The target was a 2'-5' RNA ligase superfamily protein from Flavobacteriaceae.

Target sequence: MKTYSIVIQPSETIIEEVKQMKELLASKIGWFNSKNSLAHITINEFERNEKELENIKTKLTEITRYFKPQEVQFTNFDTFPNGAFFLAPNEESKQYLKQIMTSIHQKFPYPVKIKSNEPHISIGRRIQPEKIEIAKNLFPVNPNITFNCHKIALRVFNDDRKQFDIIETFPFLAEESQELIQGSLF

Starting minibinder sequence: VTDYEYERAINLLDKIDQHRDDKNPARRARLVAKARKAVAYLEEHGDGEQAASILREFRAYLAEQQ

Predicted complex (target, then binder):
Amino acid sequence: MKTYSIVIQPSETIIEEVKQMKELLASKIGWFNSKNSLAHITINEFERNEKELENIKTKLTEITRYFKPQEVQFTNFDTFPNGAFFLAPNEESKQYLKQIMTSIHQKFPYPVKIKSNEPHISIGRRIQPEKIEIAKNLFPVNPNITFNCHKIALRVFNDDRKQFDIIETFPFLAEESQELIQGSLF
Amino acid sequence: VTDYEYERAINLLDKIDQHRDDKNPARRARLVAKARKAVAYLEEHGDGEQAASILREFRAYLAEQQ
Repeated sequence: MKTYSIVIQPSETIIEEVKQMKELLASKIGWFNSKNSLAHITINEFERNEKELENIKTKLTEITRYFKPQEVQFTNFDTFPNGAFFLAPNEESKQYLKQIMTSIHQKFPYPVKIKSNEPHISIGRRIQPEKIEIAKNLFPVNPNITFNCHKIALRVFNDDRKQFDIIETFPFLAEESQELIQGSLF
Repeated sequence: VTDYEYERAINLLDKIDQHRDDKNPARRARLVAKARKAVAYLEEHGDGEQAASILREFRAYLAEQQ
């Protein structure tokens, strides 16, 4: 039994940019939850037996064949009442990312521990209310975080390294459905 | 306690918040049991302000459930 996660990973440039945001925030409020995590968009997290992993990979390959790559933009900092401070997508990118999430959730063959329906890139979590106000004032200019969303990553938690390792990526192939092709031919 | 283990504890706190007004007794019992396990683990293995902050939230929840 191992822990797995399906994520959208932004570009290395964006990962570094978010890391600098986290370092700046820590310089003002001290350590906070998720300070050391690398930027990503969580789709789900689950525990499964390794022998069932091939079924998951097969499903992800089939699902992602029909996804179209798209540029996504994260244009707002935002918060939840529970102390989350995060980057939020613009409306177009939000709807695109939600469609990816919904497609994966509907077709995923096993129960999950975490199921995300609101696409976001976390900066910090469960930050105290007074420190949230510091965070809001620290970033007065709306961000412009842009990258090409063209794949998802399947990760496994490595108990020795205490980190998630990417074990496979699944590119978006923009293929047309065979049902649509069949219906339109002849 | 690793950063990942703290994230798992925070995920549980988020689930607790999501269901705080839920009247499902079986779900509440499961969340209470998980919160008690998290408290025991963090009391034994946690250190510093991160563990203390998370423990305060779990203990507040458990006190509400008495």

Every outcome here rests on assessing a predicted interface, so structures and binding results alike were computed, not measured.

## Lys15Glu

The first variant reversed a charge on the binder's first helix with Lys15Glu, and predicted affinity rose. The lysine had made no steady contact, whereas the glutamate lay against target Lys113, plausibly a more welcoming neighbour for an acid than for another base.

The binder also shifted. Its Tyr6 and Glu7 met target Trp31 and its Gln18 reached target Ile114, while its Arg8 lost a salt bridge to target Glu45. The gain may therefore have come partly from the new pose. This variant became the running best.

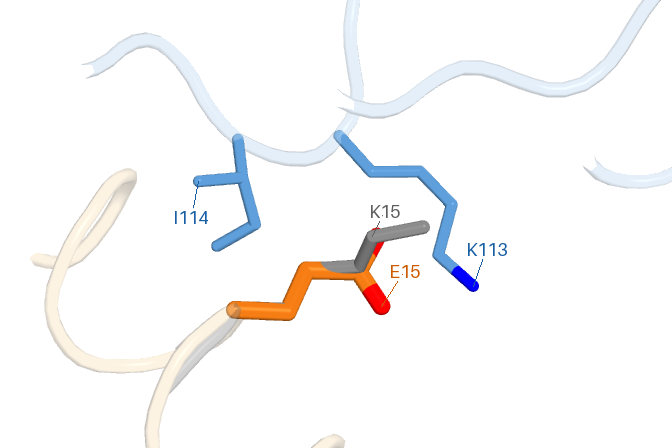
Lys15Glu near target Lys113 and Ile114, with the old binder laid onto the new pose, the old side chain gray, the new one orange and target residues blue. Throughout, dashed lines are the polar contacts of just the one model drawn; a bond that most other predictions lack is treated as absent in the text.

## Leu13Gly

Leu13Gly, also in the first helix, ranked worse than the running best and was dropped. The binder's backbone still hydrogen-bonded to target Arg126, but the leucine's packing against that residue was gone. Arginine has a hydrocarbon stem that leucine can cover, and losing that cover probably hurt. Glycine also tends to loosen helices.

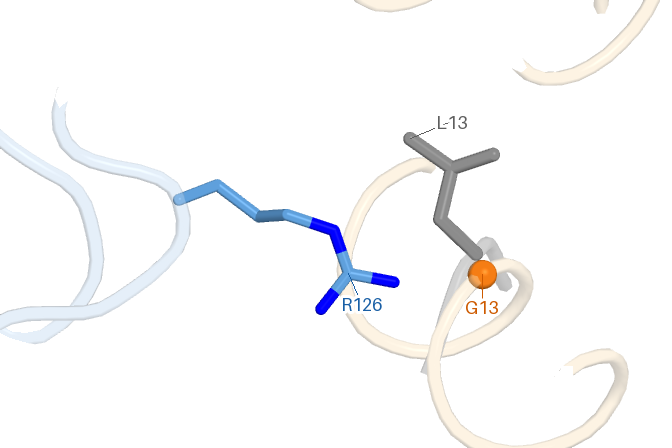
Leu13Gly beside target Arg126.

## Tyr6Ile

With Tyr6Ile, near the start of the first helix, predicted affinity stayed about the same. Both side chains rested against target Trp31, suggesting that a branched hydrocarbon could partner the tryptophan about as well as an aromatic ring. The running best kept its tyrosine.

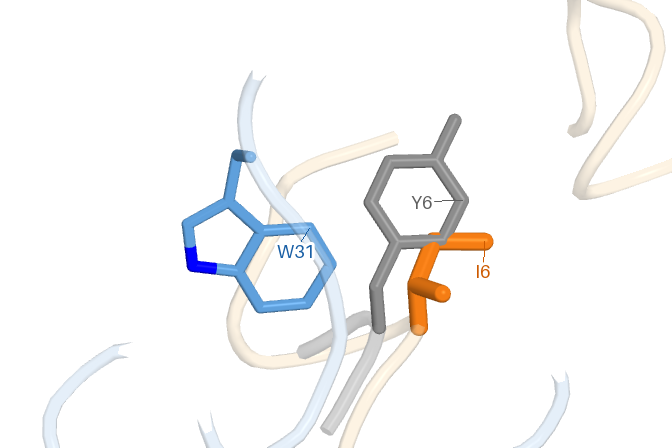
Tyr6Ile beside target Trp31.

## Ile10Ser

Ile10Ser put a small polar residue in the middle of the first helix, and the variant ranked better. Isoleucine had pressed against target Asn33, Arg125 and Arg126, and serine exchanged those contacts for a hydrogen bond to the asparagine. A patch of amide and charged groups may be better served by a hydrogen-bonding partner than by nonpolar bulk. The mutation joined Lys15Glu in the running best.

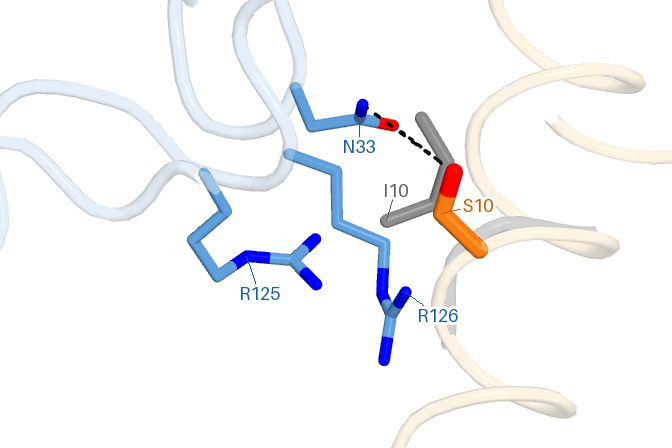
Ile10Ser among target Asn33, Arg125 and Arg126.

## Glu7Asp and Glu15Lys

Pairing Glu7Asp with the reversion Glu15Lys made predicted affinity fall sharply. Binder Glu7 had leaned on target Trp31, hydrogen-bonded to the backbone of target Ser34 and formed a salt bridge with target Arg125. The shorter aspartate kept only the salt bridge.

Further along, the restored lysine hardly reached target Lys113, and binder Gln18 lost its contacts with target Ile114 and the backbone of target Lys115. Either mutation could have contributed, and neither was kept.

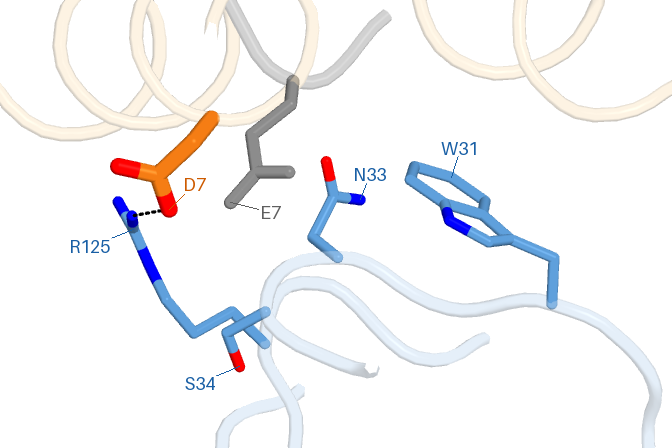
Glu7Asp with target Trp31, Asn33, Ser34 and Arg125.

## Glu15Met and Gln18Glu

The variant carrying Glu15Met and Gln18Glu ranked far worse and was set aside. In the running best, binder Glu15 sat against target Lys113, while binder Gln18 lay along target Ile114 and Lys115 and hydrogen-bonded to the latter's backbone.

The variant could not be placed reliably, so its contacts were unknown. Methionine would remove a charge that complements lysine, and glutamate would lack glutamine's hydrogen-bond donor, but the two effects could not be separated.

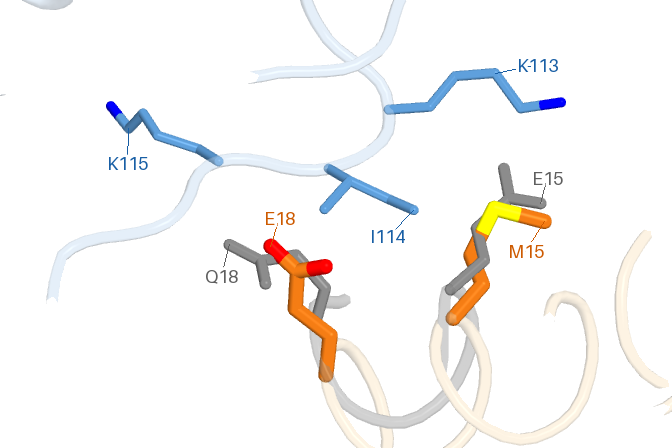
Glu15Met and Gln18Glu alongside target Lys113, Ile114 and Lys115.

## Tyr4Leu

Predicted affinity was lower with Tyr4Leu, early in the first helix. Tyrosine had touched both Phe157 and Lys162 on the target's strands, while leucine reached only the lysine. Binder Arg8 also ended up near that lysine, bringing positive charges together. The lost aromatic contact, the repulsion or both may explain the decline, and the tyrosine stayed.

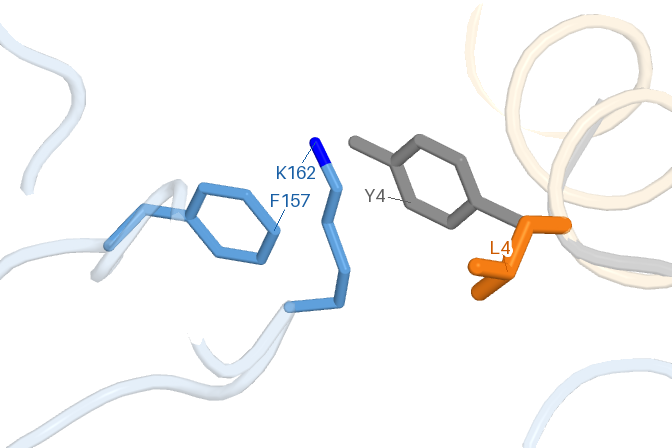
Tyr4Leu next to target Phe157 and Lys162.

## Asp14Lys and Ser53Ala

Asp14Lys in the first helix came with Ser53Ala in the third, and predicted affinity fell steeply. Binder Asp14 had formed salt bridges with target Arg125 and Arg126, whereas binder Ser53 had only grazed target Gln128.

No trustworthy pose emerged. A lysine facing two arginines is the likelier culprit on chemical grounds, though this variant did not isolate it. The pair was discarded.

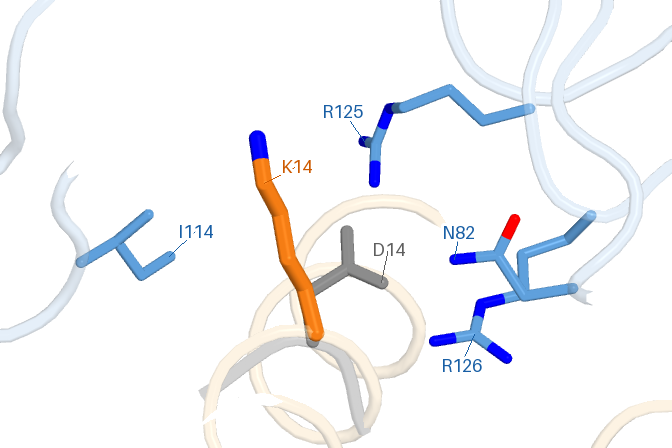
Asp14Lys with target Asn82, Ile114, Arg125 and Arg126.

## Glu7Asp and Glu15Gln

Combining Glu7Asp with Glu15Gln gave much lower predicted affinity. The aspartate kept the hydrogen bond to the backbone of target Ser34 and touched target Asn33, but gave up the packing against target Trp31 and the salt bridge to target Arg125. The glutamine lay against target Lys113 and Ile114 without offering a negative charge.

Elsewhere, binder Asn11 switched its hydrogen bond from target Arg125 to target Glu45, and binder His19 lost one to the backbone of target Val112. The new contacts apparently did not make up for weaker charge pairing, and the running best stood.

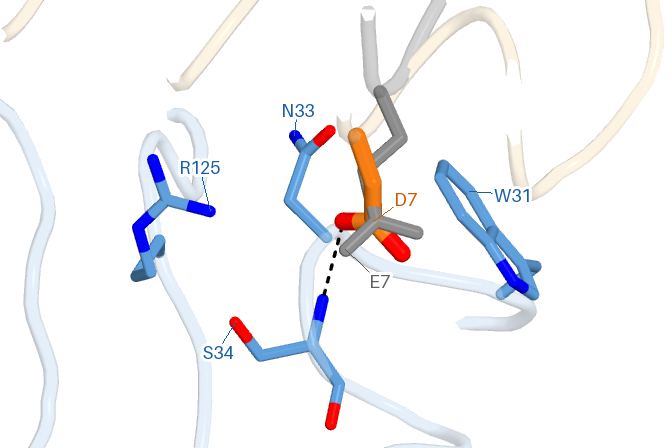
Glu7Asp shown against target Trp31, Asn33, Ser34 and Arg125.

## Leu13Tyr

Leu13Tyr ranked far worse than the running best. Despite its size, tyrosine made only glancing contact with target Arg126, where leucine had packed, and binder Asp17 lost its salt bridge to the same arginine. Together with the glycine result, this suggested that the position depended on fit, with neither a missing side chain nor a large ring matching leucine. The leucine was retained.

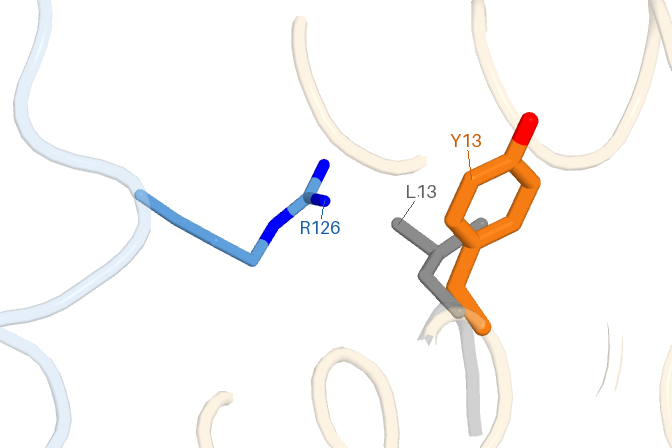
Leu13Tyr beside target Arg126.

## Arg27Lys

Arg27Lys, in the second helix, left predicted affinity essentially unchanged. Arginine had just brushed target Pro111 and Val112, and lysine made no lasting contact. A swap that preserved charge at the fringe of the interface probably had little to gain or lose. It was not carried forward.

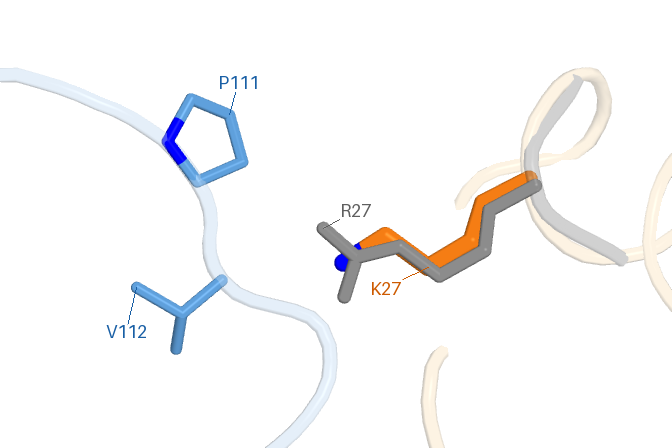
Arg27Lys near target Pro111 and Val112.

## Glu7Tyr and Glu49Ala

When Glu7Tyr was combined with Glu49Ala in the third helix, predicted affinity fell a long way. Tyrosine still met target Trp31, but lost the glutamate's hydrogen bond to the backbone of target Ser34 and its salt bridge to target Arg125. Binder position 49 skimmed target Gln128 both before and after.

The contacts pointed toward the lost polar bonds at position 7, although a cost from the alanine could not be excluded. Both mutations were dropped.

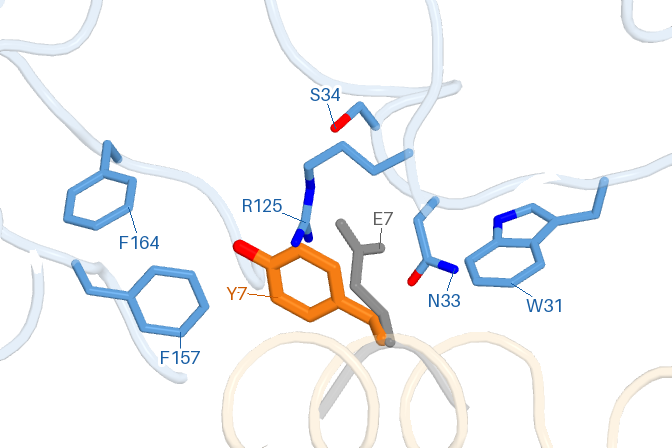
Glu7Tyr amid target Trp31, Asn33, Ser34, Arg125, Phe157 and Phe164.

## Asp3Phe and Leu13Ser

Asp3Phe and Leu13Ser together ranked far worse and were not kept. Binder Asp3 had rested on target Trp31 and binder Leu13 on target Arg126, but the variant's placement was too uncertain to show what replaced those contacts. Harm from losing the leucine would agree with the glycine and tyrosine variants at that position. The bulky phenylalanine's share remained unknown.

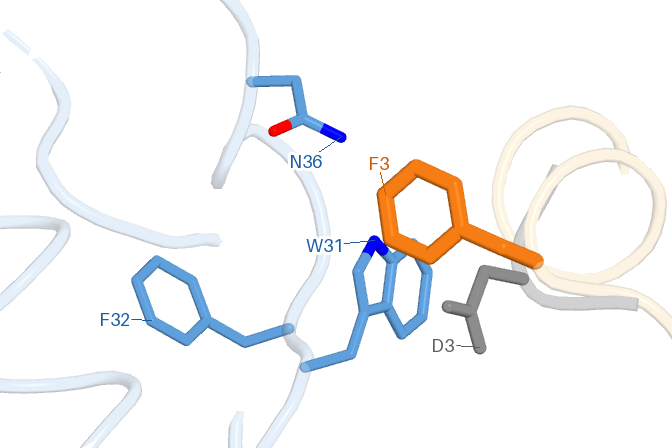
Asp3Phe near target Trp31, Phe32 and Asn36, with the variant laid onto the earlier design's pose.

## Glu7Asp and Ser10Gly

For Glu7Asp with Ser10Gly, predicted affinity was lower. This time the aspartate preserved the glutamate's contacts with target Trp31, Ser34 and Arg125. Glycine lost the serine's hydrogen bond to target Asn33, although the backbone of binder Tyr6 picked one up, and binder His19 let go of the backbone of target Val112.

The missing hydroxyl or a more flexible helix could account for the result, but the shorter acid might also have mattered. The running best was unchanged.

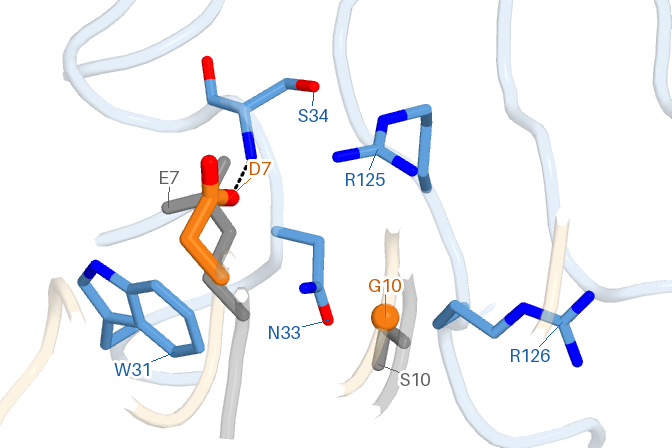
Glu7Asp and Ser10Gly with target Trp31, Asn33, Ser34, Arg125 and Arg126.

## Tyr6Ile and Ser53Ala

Tyr6Ile and Ser53Ala were next tried together, and predicted affinity rose. Isoleucine lay against target Trp31 as tyrosine had, and alanine, like serine, scarcely reached target Gln128, so the contacts did not explain the gain.

Alanine's preference for helices might have steadied the third helix. However, Tyr6Ile had been neutral only in an earlier background, and Ser53Ala had not been tested alone, so neither could take sole credit. Both entered the running best.

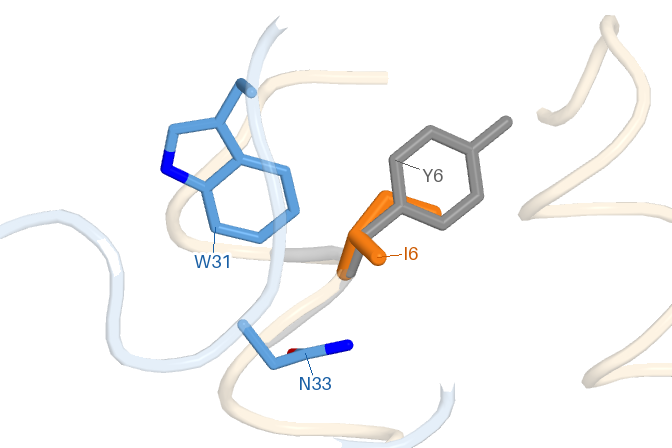
Tyr6Ile next to target Trp31 and Asn33.

## Asp14Trp and His19Leu

With Asp14Trp and His19Leu, both in the first helix, predicted affinity was far lower. The aspartate had paired with target Arg125 and Arg126, and the histidine had hydrogen-bonded to the backbone of target Lys113. The variant found no dependable binding arrangement and was rejected.

As with Asp14Lys, removing the acid that faced the arginines was a plausible cause, though again a second mutation clouded the reading.

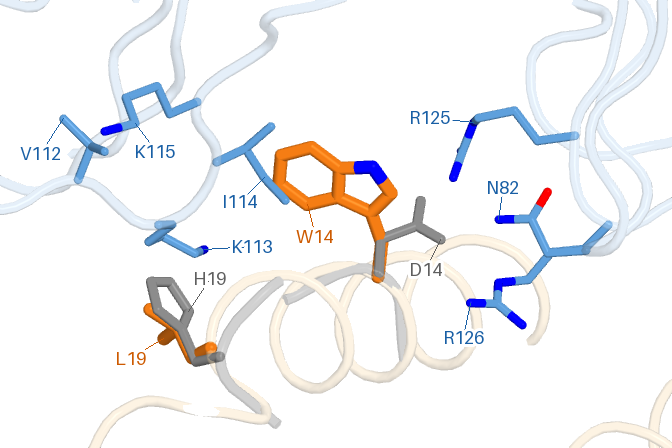
Asp14Trp and His19Leu near target Asn82, Val112 to Lys115, Arg125 and Arg126, with the variant laid onto the earlier design's pose.

## Ser10Gln

Ser10Gln ranked about level with the running best. Glutamine kept the hydrogen bond to target Asn33 and was long enough to lie against target Arg126. Binder Glu7 and Asn11 gained contacts with target Asn33, while that glutamate lost its salt bridge to target Arg125. Gains and losses may have cancelled, and the serine remained.

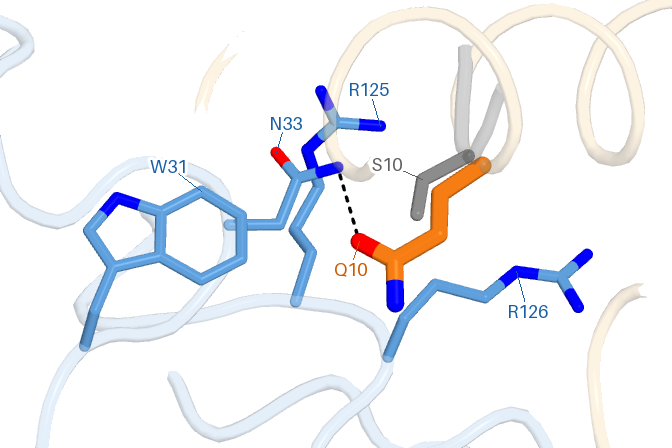
Ser10Gln among target Trp31, Asn33, Arg125 and Arg126.

## Asp3Glu

Lengthening an acid at the start of the first helix with Asp3Glu made little difference to predicted affinity. Either side chain sat against target Trp31, and the extra methylene brought no new interaction. The mutation was not adopted.

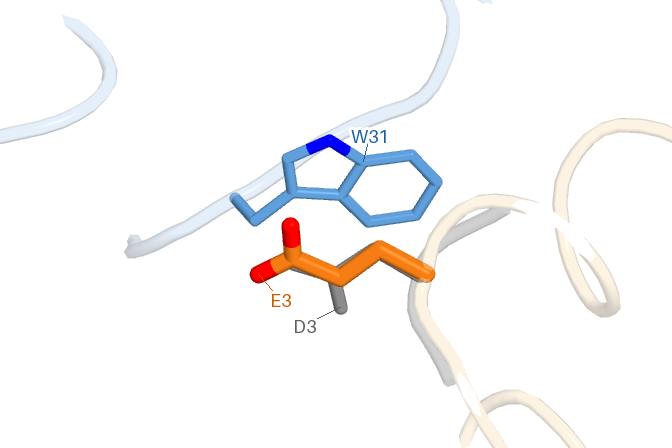
Asp3Glu beside target Trp31.

## The overall best design

The best design was the one formed by adding Tyr6Ile and Ser53Ala to Lys15Glu and Ile10Ser. It ranked far better than the starting binder, and its interface was predicted with confidence.

Final sequence: VTDYEIERASNLLDEIDQHRDDKNPARRARLVAKARKAVAYLEEHGDGEQAAAILREFRAYLAEQQ

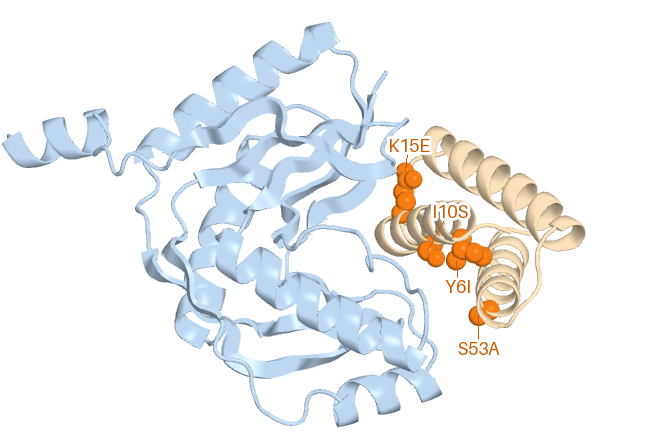
The whole final complex, with the target pale blue, the binder pale orange and side chains that differ from the start as orange spheres.

## What this target wants from a binder

The predictions favored a first helix that presented acids to the target's basic residues. Binder Asp14 bridged target Arg125 and Arg126, binder Asp17 paired with target Arg126, and binder Glu15 lay against target Lys113, where it outranked lysine. Binder Glu7 linked target Trp31, Ser34 and Arg125. Every variant that replaced binder Glu7 or Asp14 ranked worse, although each carried a second mutation. The third helix added support, with binder Glu57 pairing with target Arg126 and binder Gln50 resting on target Trp31.

Between the charges, the predictions favored well-fitted packing and polar partners. On the binder, that meant leucine at 13 against target Arg126, tyrosine over leucine at 4 beside target Lys162, and serine or glutamine at 10 to hydrogen-bond with target Asn33. Binder Asn11 bonded to target Arg125, and binder Gln18 and His19 engaged the target's backbone at Lys115 and Lys113. There was more freedom around target Trp31, where binder position 3 accepted either acid and position 6 accepted tyrosine or isoleucine.

The changes to avoid in the binder, by these predictions, were placing lysine opposite the target's basic residues, shortening Glu7 or removing its charge, giving up the acid at 14, and trading Leu13 for something much smaller or bulkier.